# Shaping a minibinder against a bacterial STAS domain

Our target was a bacterial STAS domain-containing protein, with this sequence: MKTQFKKVGDTIVVSMDGKLDFETQLPLREDLNRLINKTKSDSTPKKIIFNLENLDFVGSSGISSFVQTLKEFSNNASTKPRYCNVKSEFRRVMKAFEETEIFEFYDNEDRARKSFDQ

We began from a 71-residue minibinder: MKIKEIEVSEINGDLVVEFITEKGETYFAFVPSPSFFDFPPEFPSDEEAYREARELAEKNGYKLIIRRENQ

Computed backbone of the complex, before any changes:
């Protein structure tokens, strides 16, 4: 699994590509912790969008750790992250691990971006 | 995509390499970050990140900014 970071203005898009399993998601956890530190060093809060269009969840190993990593990120982020292009099956899994409403799903990146204008 | 600037900075002991486009978009990577993406490049160590950033900036005429954590 690979992760790309792109910043435009006050928004950071985190794109994920490839197969998620326990061994491939561990580098992600490290990178997301580094992202928290990077955004906290800025004077302006950053808006975060996770784009999961190309993420493959087949094989389920590491899914619970992945969801826990996203929950911890959401708890430490200055603004509530948005999630886009999340396959229906994975949305159901993420909601099943959700103890509070921390995941906001949008059909695509543009709609996720616009959600911050409310 | 036209790059104008590469910035190498340190945040909480970790390097970040940023590629800033002329349009103001920033692609960035943490070090180490193993990847098979075409962009940004993979940086397997701090020394490789500094060396490659300098080489890319010199070859392409990009502005290079290096920021130390204790600055």
């Amino acid at each position: 699994m690979k992760t790309q970071f792109k910043k435009v203005g006050d928004t950071i898009v985190v794109s994920m590509d490839g197969k998620l399993d326990f061994e491939t998601q561990l580098p992600l956890r490290e990178d997301l912790n580094r992202l928290i530190n990077k955004t906290k060093s800025d004077s302006t809060p950053k808006k975060i969008i996770f784009n999961l269009e190309n993420l493959d969840f087949v094989g389920s190993s590491g899914i619970s750790s992945f969801v826990q990593t996203l929950k911890e990120f959401s708890n430490n982020a200055s603004t509530k992250p948005r999630y886009c292009n999340v396959k229906s099956e994975f949305r159901r899994v993420m909601k099943a691990f959700e103890e509070t409403e921390i995941f906001e799903f949008y059909d695509n990146e543009d709609r996720a971006r616009k959600s911050f204008d409310q | 995509m036209k790059i104008k600037e590469i910035e190498v900075s340190e945040i909480n002991g970790d390097l970040v390499v940023e590629f800033i486009t002329e349009k103001g978009e920033t692609y960035f990577a943490f070090v180490p970050s193993p990847s098979f993406f075409d962009f940004p490049p993979e940086f397997p160590s701090d020394e490789e990140a500094y060396r490659e950033a300098r080489e890319l900036a010199e070859k392409n005429g990009y502005k290079l900014i290096i920021r130390r954590e204790n600055q």

The site spanned a target strand, from Lys2 to Val8, and a helical face, from Pro27 to Ser41. The binder's third strand paired with that target strand, and its Phe28 and Phe30 reached toward the helix. Every structure and binding outcome you will meet here was computed; none was measured.

Each design was made from the best one so far, which I'll call the parent. The substitutions were always in the binder.

## Pro32→Ser and Pro40→Ala

Let's begin in the loop after the third strand. Pro32 made a backbone hydrogen bond to target Arg34, while Pro40 had no lasting contact. With serine and alanine in their places, the complex was predicted to weaken.

Ser32 still hydrogen-bonded to that arginine, and Ala40 stayed out of contact. Despite some new bonds elsewhere, Glu25 lost target Val8 and Phe37 lost target Gln4. Removing prolines may have made the loop costlier to order. We kept the parent.

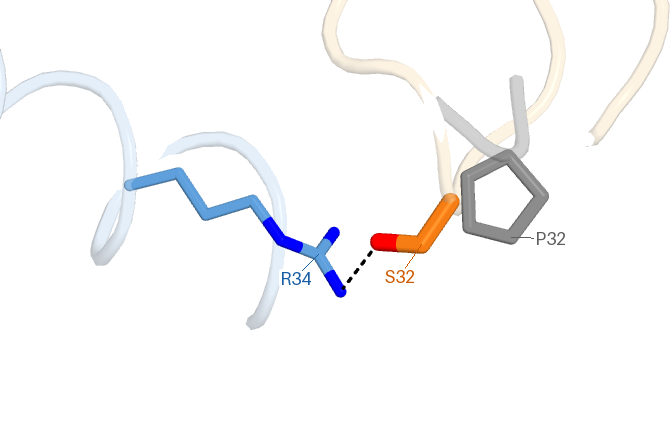
Pro32→Ser beside target Arg34, with the old side chain in gray, the new one in orange and the target in blue. Dashes in these pictures mark polar contacts in a single prediction; the text goes by what most predictions agree on, which may be fewer bonds.

## Glu18→Asp, Phe30→Ile and Phe39→Met

Glu18, on the second strand, formed a salt bridge with target Lys38. Phe30 lay against target Phe5, Arg34, Leu35 and Lys38, and the backbone of loop residue Phe39 bonded to target Gln4. Now, with these substitutions, predicted binding got much worse.

Asp18 and Met39 held no steady contacts, Ile30 no longer reached target Phe5, and Glu25 let go of target Lys6. The shorter side chains at 18 and 30 probably lacked reach, though we couldn't divide the blame. The parent stayed.

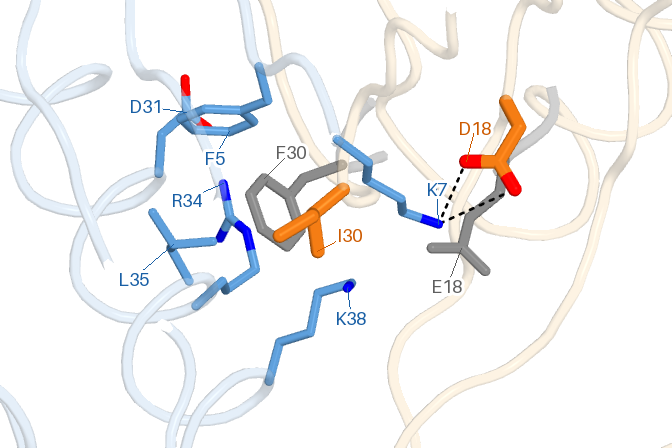
Phe30→Ile and Glu18→Asp, with target Phe5, Arg34, Leu35 and Lys38.

## Glu18→Phe and Glu25→Asp

Glu18 paired with target Lys38, and Glu25, on the third strand, paired with target Lys6 and touched Val8. The complex bearing both substitutions was predicted to be far looser than the parent's.

No reliable binding arrangement emerged. One acid had been removed and the other shortened, plausibly leaving the target's lysines poorly matched. Neither substitution was kept.

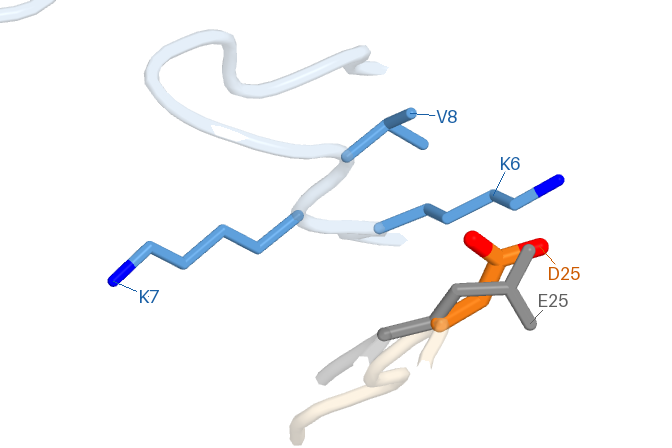
Glu25→Asp near target Lys6, Lys7 and Val8.

## Asp14→Glu, Ser35→Glu and Phe39→Leu

Asp14, on the second strand, formed a salt bridge with target Arg34. In the loop, Ser35 grazed target Lys2, and Phe39 bonded through its backbone to target Gln4. Here the predicted affinity went sharply down.

The binder could not be placed with confidence, so there were no new contacts to explain why. We returned to the parent.

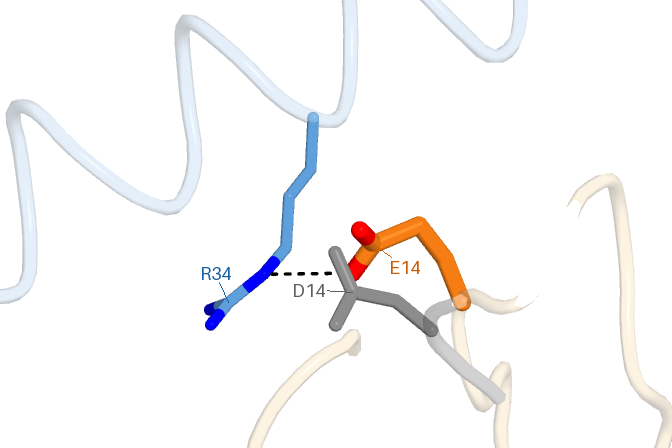
Asp14→Glu beside target Arg34.

## Phe37→Ser

Phe37, also in the loop, rested against target Gln4 and Asp17. The computed verdict on replacing it with serine was a gain in binding.

Ser37 only brushed target Thr3, but look at its neighbours: Pro34 now touched target Glu30, and Ser35 hydrogen-bonded to target Asp31. Dropping a bulky ring from a polar patch seemed to let the loop settle against the helix. This design became the parent.

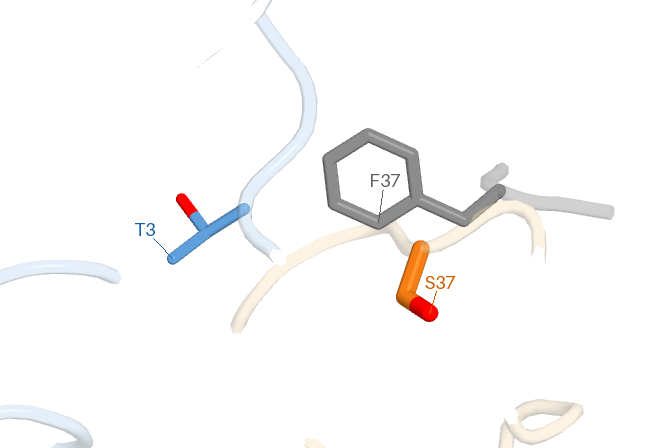
Phe37→Ser near target Thr3, with the old binder laid onto the new pose.

## Ile11→Val and Pro34→Leu

Ile11, on the first strand, touched target Lys38, and Pro34 nestled against target Pro27, Glu30 and Asp31. Given these substitutions, the design was expected to fall far short of the parent in binding.

Val11 kept its contact. Leu34, however, retained only target Pro27, and Ser35 lost its bonds to target Asp31. That suggested proline had been shaping the loop against the helix, although valine may also have contributed. Both were dropped.

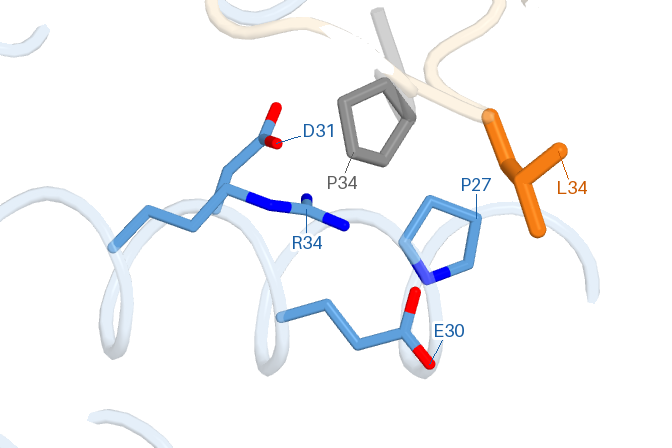
Pro34→Leu with target Pro27, Glu30, Asp31 and Arg34.

## Phe28→Glu

Phe28 paired its backbone with target Phe5, and its ring sat among target Phe5, Ile12, Leu35 and Lys38. Owing to the glutamate, the modelled complex weakened greatly.

No convincing pose remained. You might have hoped for a salt bridge to the lysine, but these surroundings were mostly hydrophobic, and burying a charge there probably cost too much. Phe28 stayed.

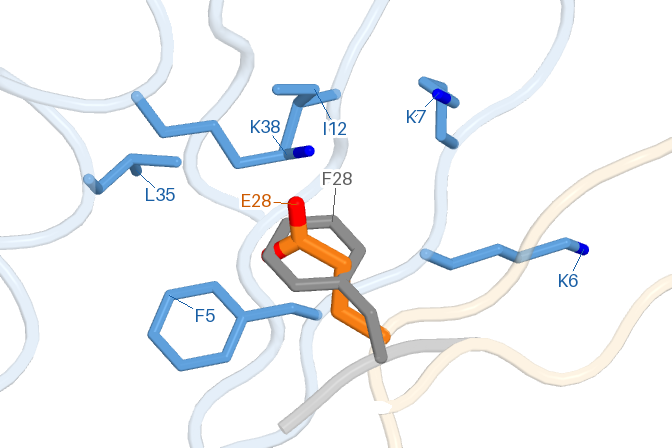
Phe28→Glu among target Phe5, Ile12, Leu35 and Lys38, with the variant laid onto the parent's pose.

## Ile11→Phe, Phe36→Pro and Glu69→Gln

Ile11 touched target Lys38, loop residue Phe36 shared a backbone hydrogen bond with target Thr3, and Glu69, near the binder's end, had no regular partner. When it came to this combination, predicted binding got better.

Phe11 lightly touched target Lys38 and Ser41, Pro36 preserved the backbone bond, and Gln69 stayed clear. Val31 gained a backbone bond to target Arg34, while Asp14 slipped off that arginine and Ser35 lost its backbone bond to target Asp31. These exchanges singled out no cause. All three substitutions entered the new parent.

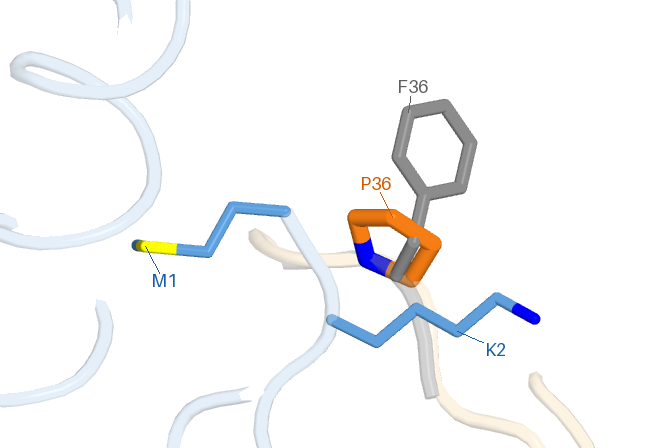
Phe36→Pro near target Met1 and Lys2.

## Pro36→Phe

Pro36 held the backbone bond to target Thr3, and this design restored phenylalanine there alone. The resulting complex was predicted to be looser than the parent's.

The bond survived, and Ser35 even regained its backbone bond to target Asp31, so the contacts didn't explain the loss. The reversal did isolate a benefit from proline, perhaps because its ring held the loop in shape. We kept Pro36.

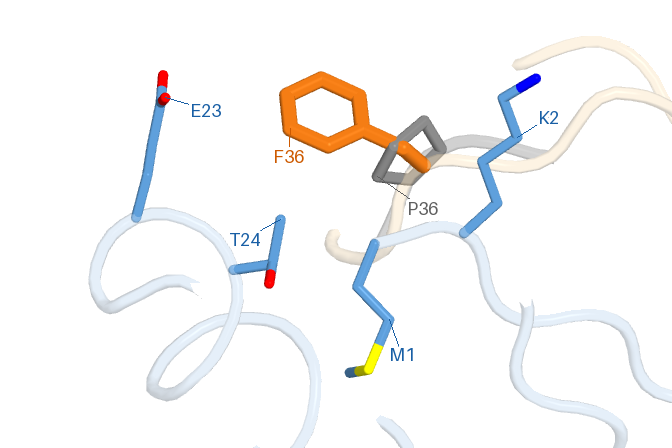
Pro36→Phe with target Met1, Lys2, Glu23 and Thr24.

## Glu25→Thr and Phe28→Tyr

Glu25 touched target Val8 and paired with Lys6, while Phe28 sat among target Phe5, Lys7, Ile12, Leu35 and Lys38. For this pair, computed affinity dropped steeply.

The binder found no dependable position. Tyrosine's hydroxyl may have suited the hydrophobic pocket poorly, in keeping with the glutamate result, but threonine also removed a salt bridge. The parent stood.

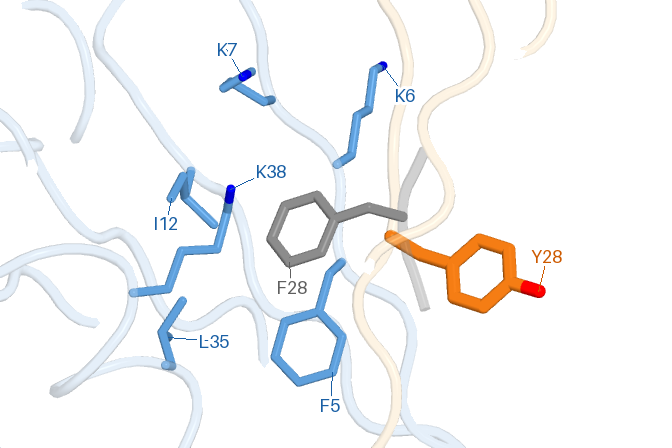
Phe28→Tyr among target Phe5, Ile12, Leu35 and Lys38, with the variant laid onto the parent's pose.

## Gly24→Tyr and Tyr27→Trp

On the third strand, Gly24 just met target Lys7, and Tyr27 lay across target Gln4 and Lys6. The prediction for enlarging both was a large loss of binding.

The pose became uncertain. Extra bulk could have obstructed strand pairing, or the binder may have needed glycine's backbone freedom. Neither substitution went forward.

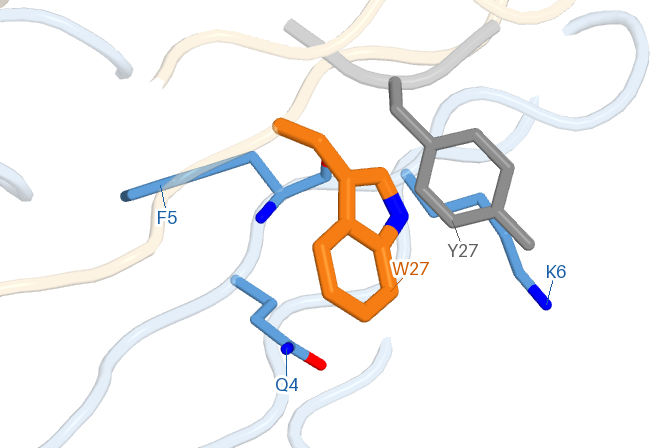
Tyr27→Trp beside target Gln4, Phe5 and Lys6.

## Glu18→Arg and Phe30→Ile

By now Glu18 bridged target Lys7 and Lys38, and Phe30 still covered target Phe5, Arg34, Leu35 and Lys38. Given arginine and isoleucine, the design was expected to bind far less well than the parent.

It had no trustworthy docking arrangement. Arginine likely brought repulsion from the lysines, and isoleucine offered less surface than the ring. We set both aside.

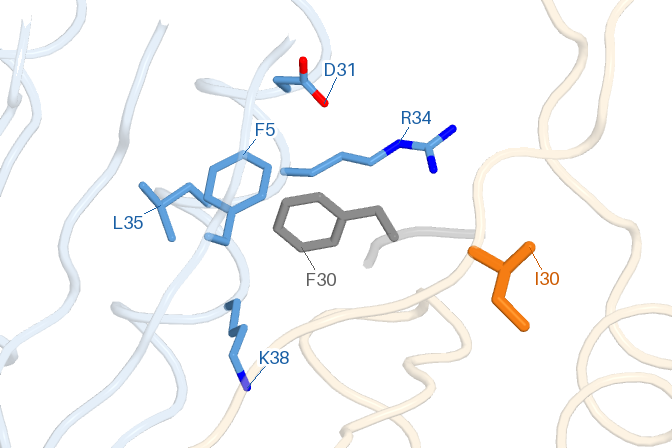
Phe30→Ile with target Phe5, Arg34, Leu35 and Lys38, the variant laid onto the parent's pose.

## Asp14→Gln and Ala29→Val

In this parent, neither Asp14 nor third-strand Ala29 touched the target consistently. With glutamine and valine in place, the complex was predicted to strengthen.

Gln14 lay against target Arg34 and hydrogen-bonded to it, although Val31 lost its backbone bond there. Val29 made no steady contact, but valine favors strands and may have steadied this one. Length alone was a doubtful explanation at 14, since the design carrying glutamate there had fared badly. Both substitutions joined the parent, with the credit unresolved.

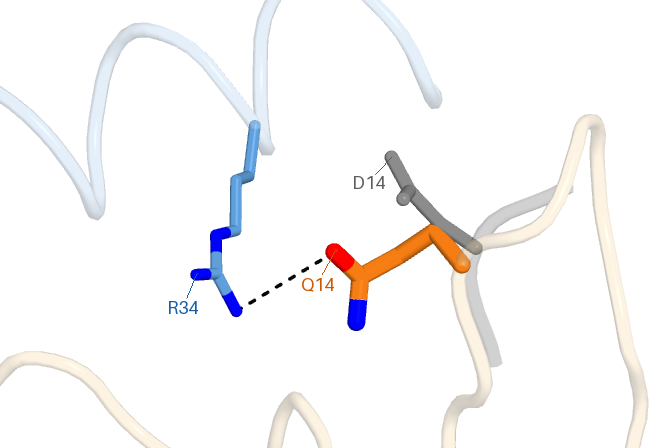
Asp14→Gln beside target Arg34.

## Phe11→Glu, Pro32→Thr and Pro36→Glu

Phe11 rested on target Ser41. Pro32 bonded through its backbone to target Arg34, and Pro36 did so to target Thr3 while touching Lys2. Now, with all three replaced, modelled binding got much worse.

No clear pose was found. Losing the prolines may have slackened the loop, consistent with the earlier designs, though the new charges could also have mattered. The parent was unchanged.

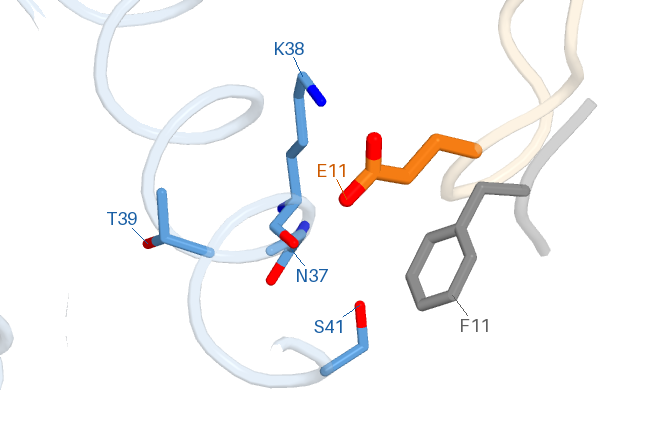
Phe11→Glu near target Asn37, Lys38 and Ser41, with the variant laid onto the parent's pose.

## Glu18→Tyr, Tyr27→Trp and Pro34→Glu

Glu18 paired with target Lys7, Tyr27 covered target Gln4 and Lys6, and Pro34 touched target Pro27, Glu30, Asp31 and Arg34. The complex bearing these substitutions was predicted to be far looser than the parent's.

Its geometry could not be pinned down. The design gave up a salt bridge, enlarged a strand residue and put an acid beside the target's acids, any of which might have hurt. None was retained.

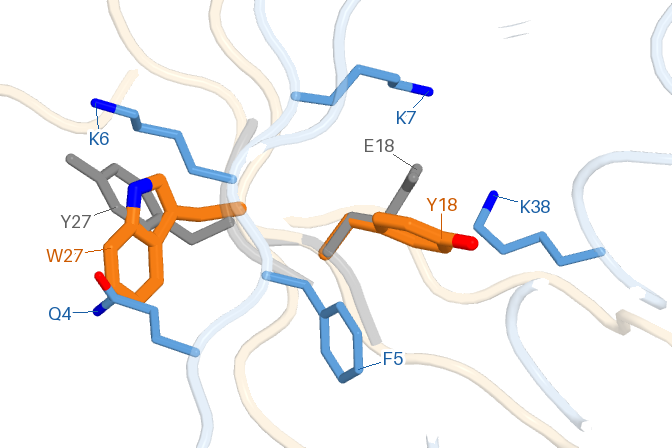
Tyr27→Trp and Glu18→Tyr with target Gln4, Lys6, Lys7 and Lys38, the variant laid onto the parent's pose.

## Phe11→Asp, Glu25→Asp and Phe30→His

Phe11 touched target Ser41, Glu25 touched target Val8, and Phe30 lay against target Phe5, Arg34, Leu35 and Lys38. Predicted affinity for this design fell a long way.

The binding mode was left unresolved. Histidine was probably too polar for phenylalanine's seat, and both aspartates shed nonpolar surface, but their effects weren't separated. We kept the parent.

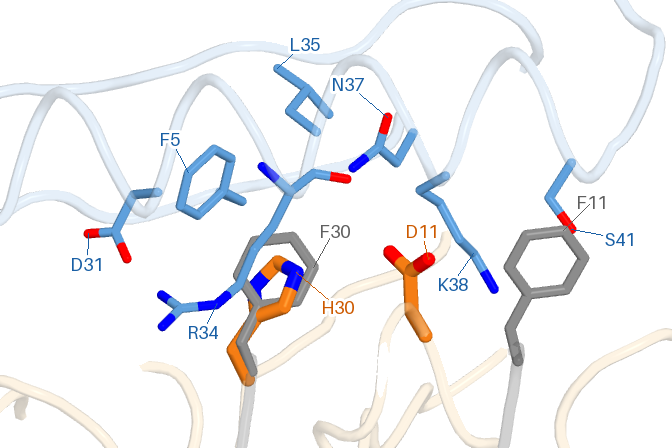
Phe30→His and Phe11→Asp with target Phe5, Arg34, Leu35, Lys38 and Ser41.

## The resulting binder

The best design overall carried Ile11→Phe, Asp14→Gln, Ala29→Val, Phe36→Pro, Phe37→Ser and Glu69→Gln. It was predicted to bind far better than the start, with a confidently modelled interface.

Here is its sequence: MKIKEIEVSEFNGQLVVEFITEKGETYFVFVPSPSPSDFPPEFPSDEEAYREARELAEKNGYKLIIRRQNQ

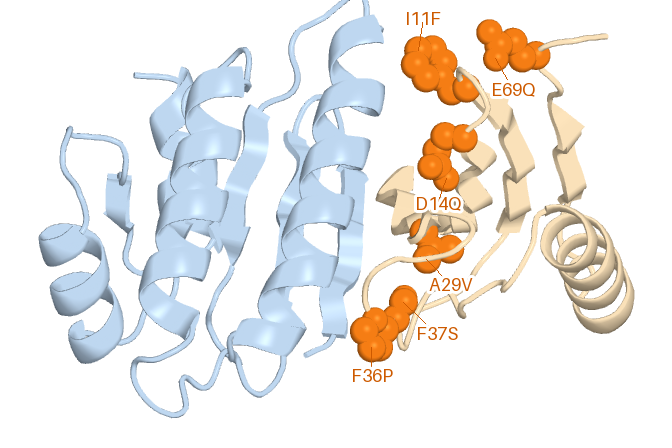
The whole final complex, with the target in pale blue, the binder in pale orange and side chains that differ from the start as orange spheres.

## What this target wants

So what should you take away? The predictions favored a paired strand backed by hydrophobic rings. Binder Thr26 and Phe28 made backbone bonds to target Lys7 and Phe5, Tyr27 covered target Gln4 and Lys6, and Phe28 and Phe30 filled the surface around target Phe5, Leu35 and Lys38.

Around that core, they favored glutamate at binder position 18, facing the target's lysines, and at 25, beside target Val8. Gln14 met target Arg34, and Phe11 rested on target Ser41. In the loop, they favored prolines at 32, 34 and 36 and a small residue at 37, with binder Ser35 bonding to target Asp31 and binder Asp38 pairing with target Lys2.

They argued against polar replacements for the central phenylalanines, isoleucine at 30, tryptophan at 27, acids at 11, and replacing the glutamates at 18 and 25 or those prolines. Most of this evidence came from combined substitutions. The cleanest computed preferences were phenylalanine over glutamate at 28, proline over phenylalanine at 36, and serine over phenylalanine at 37.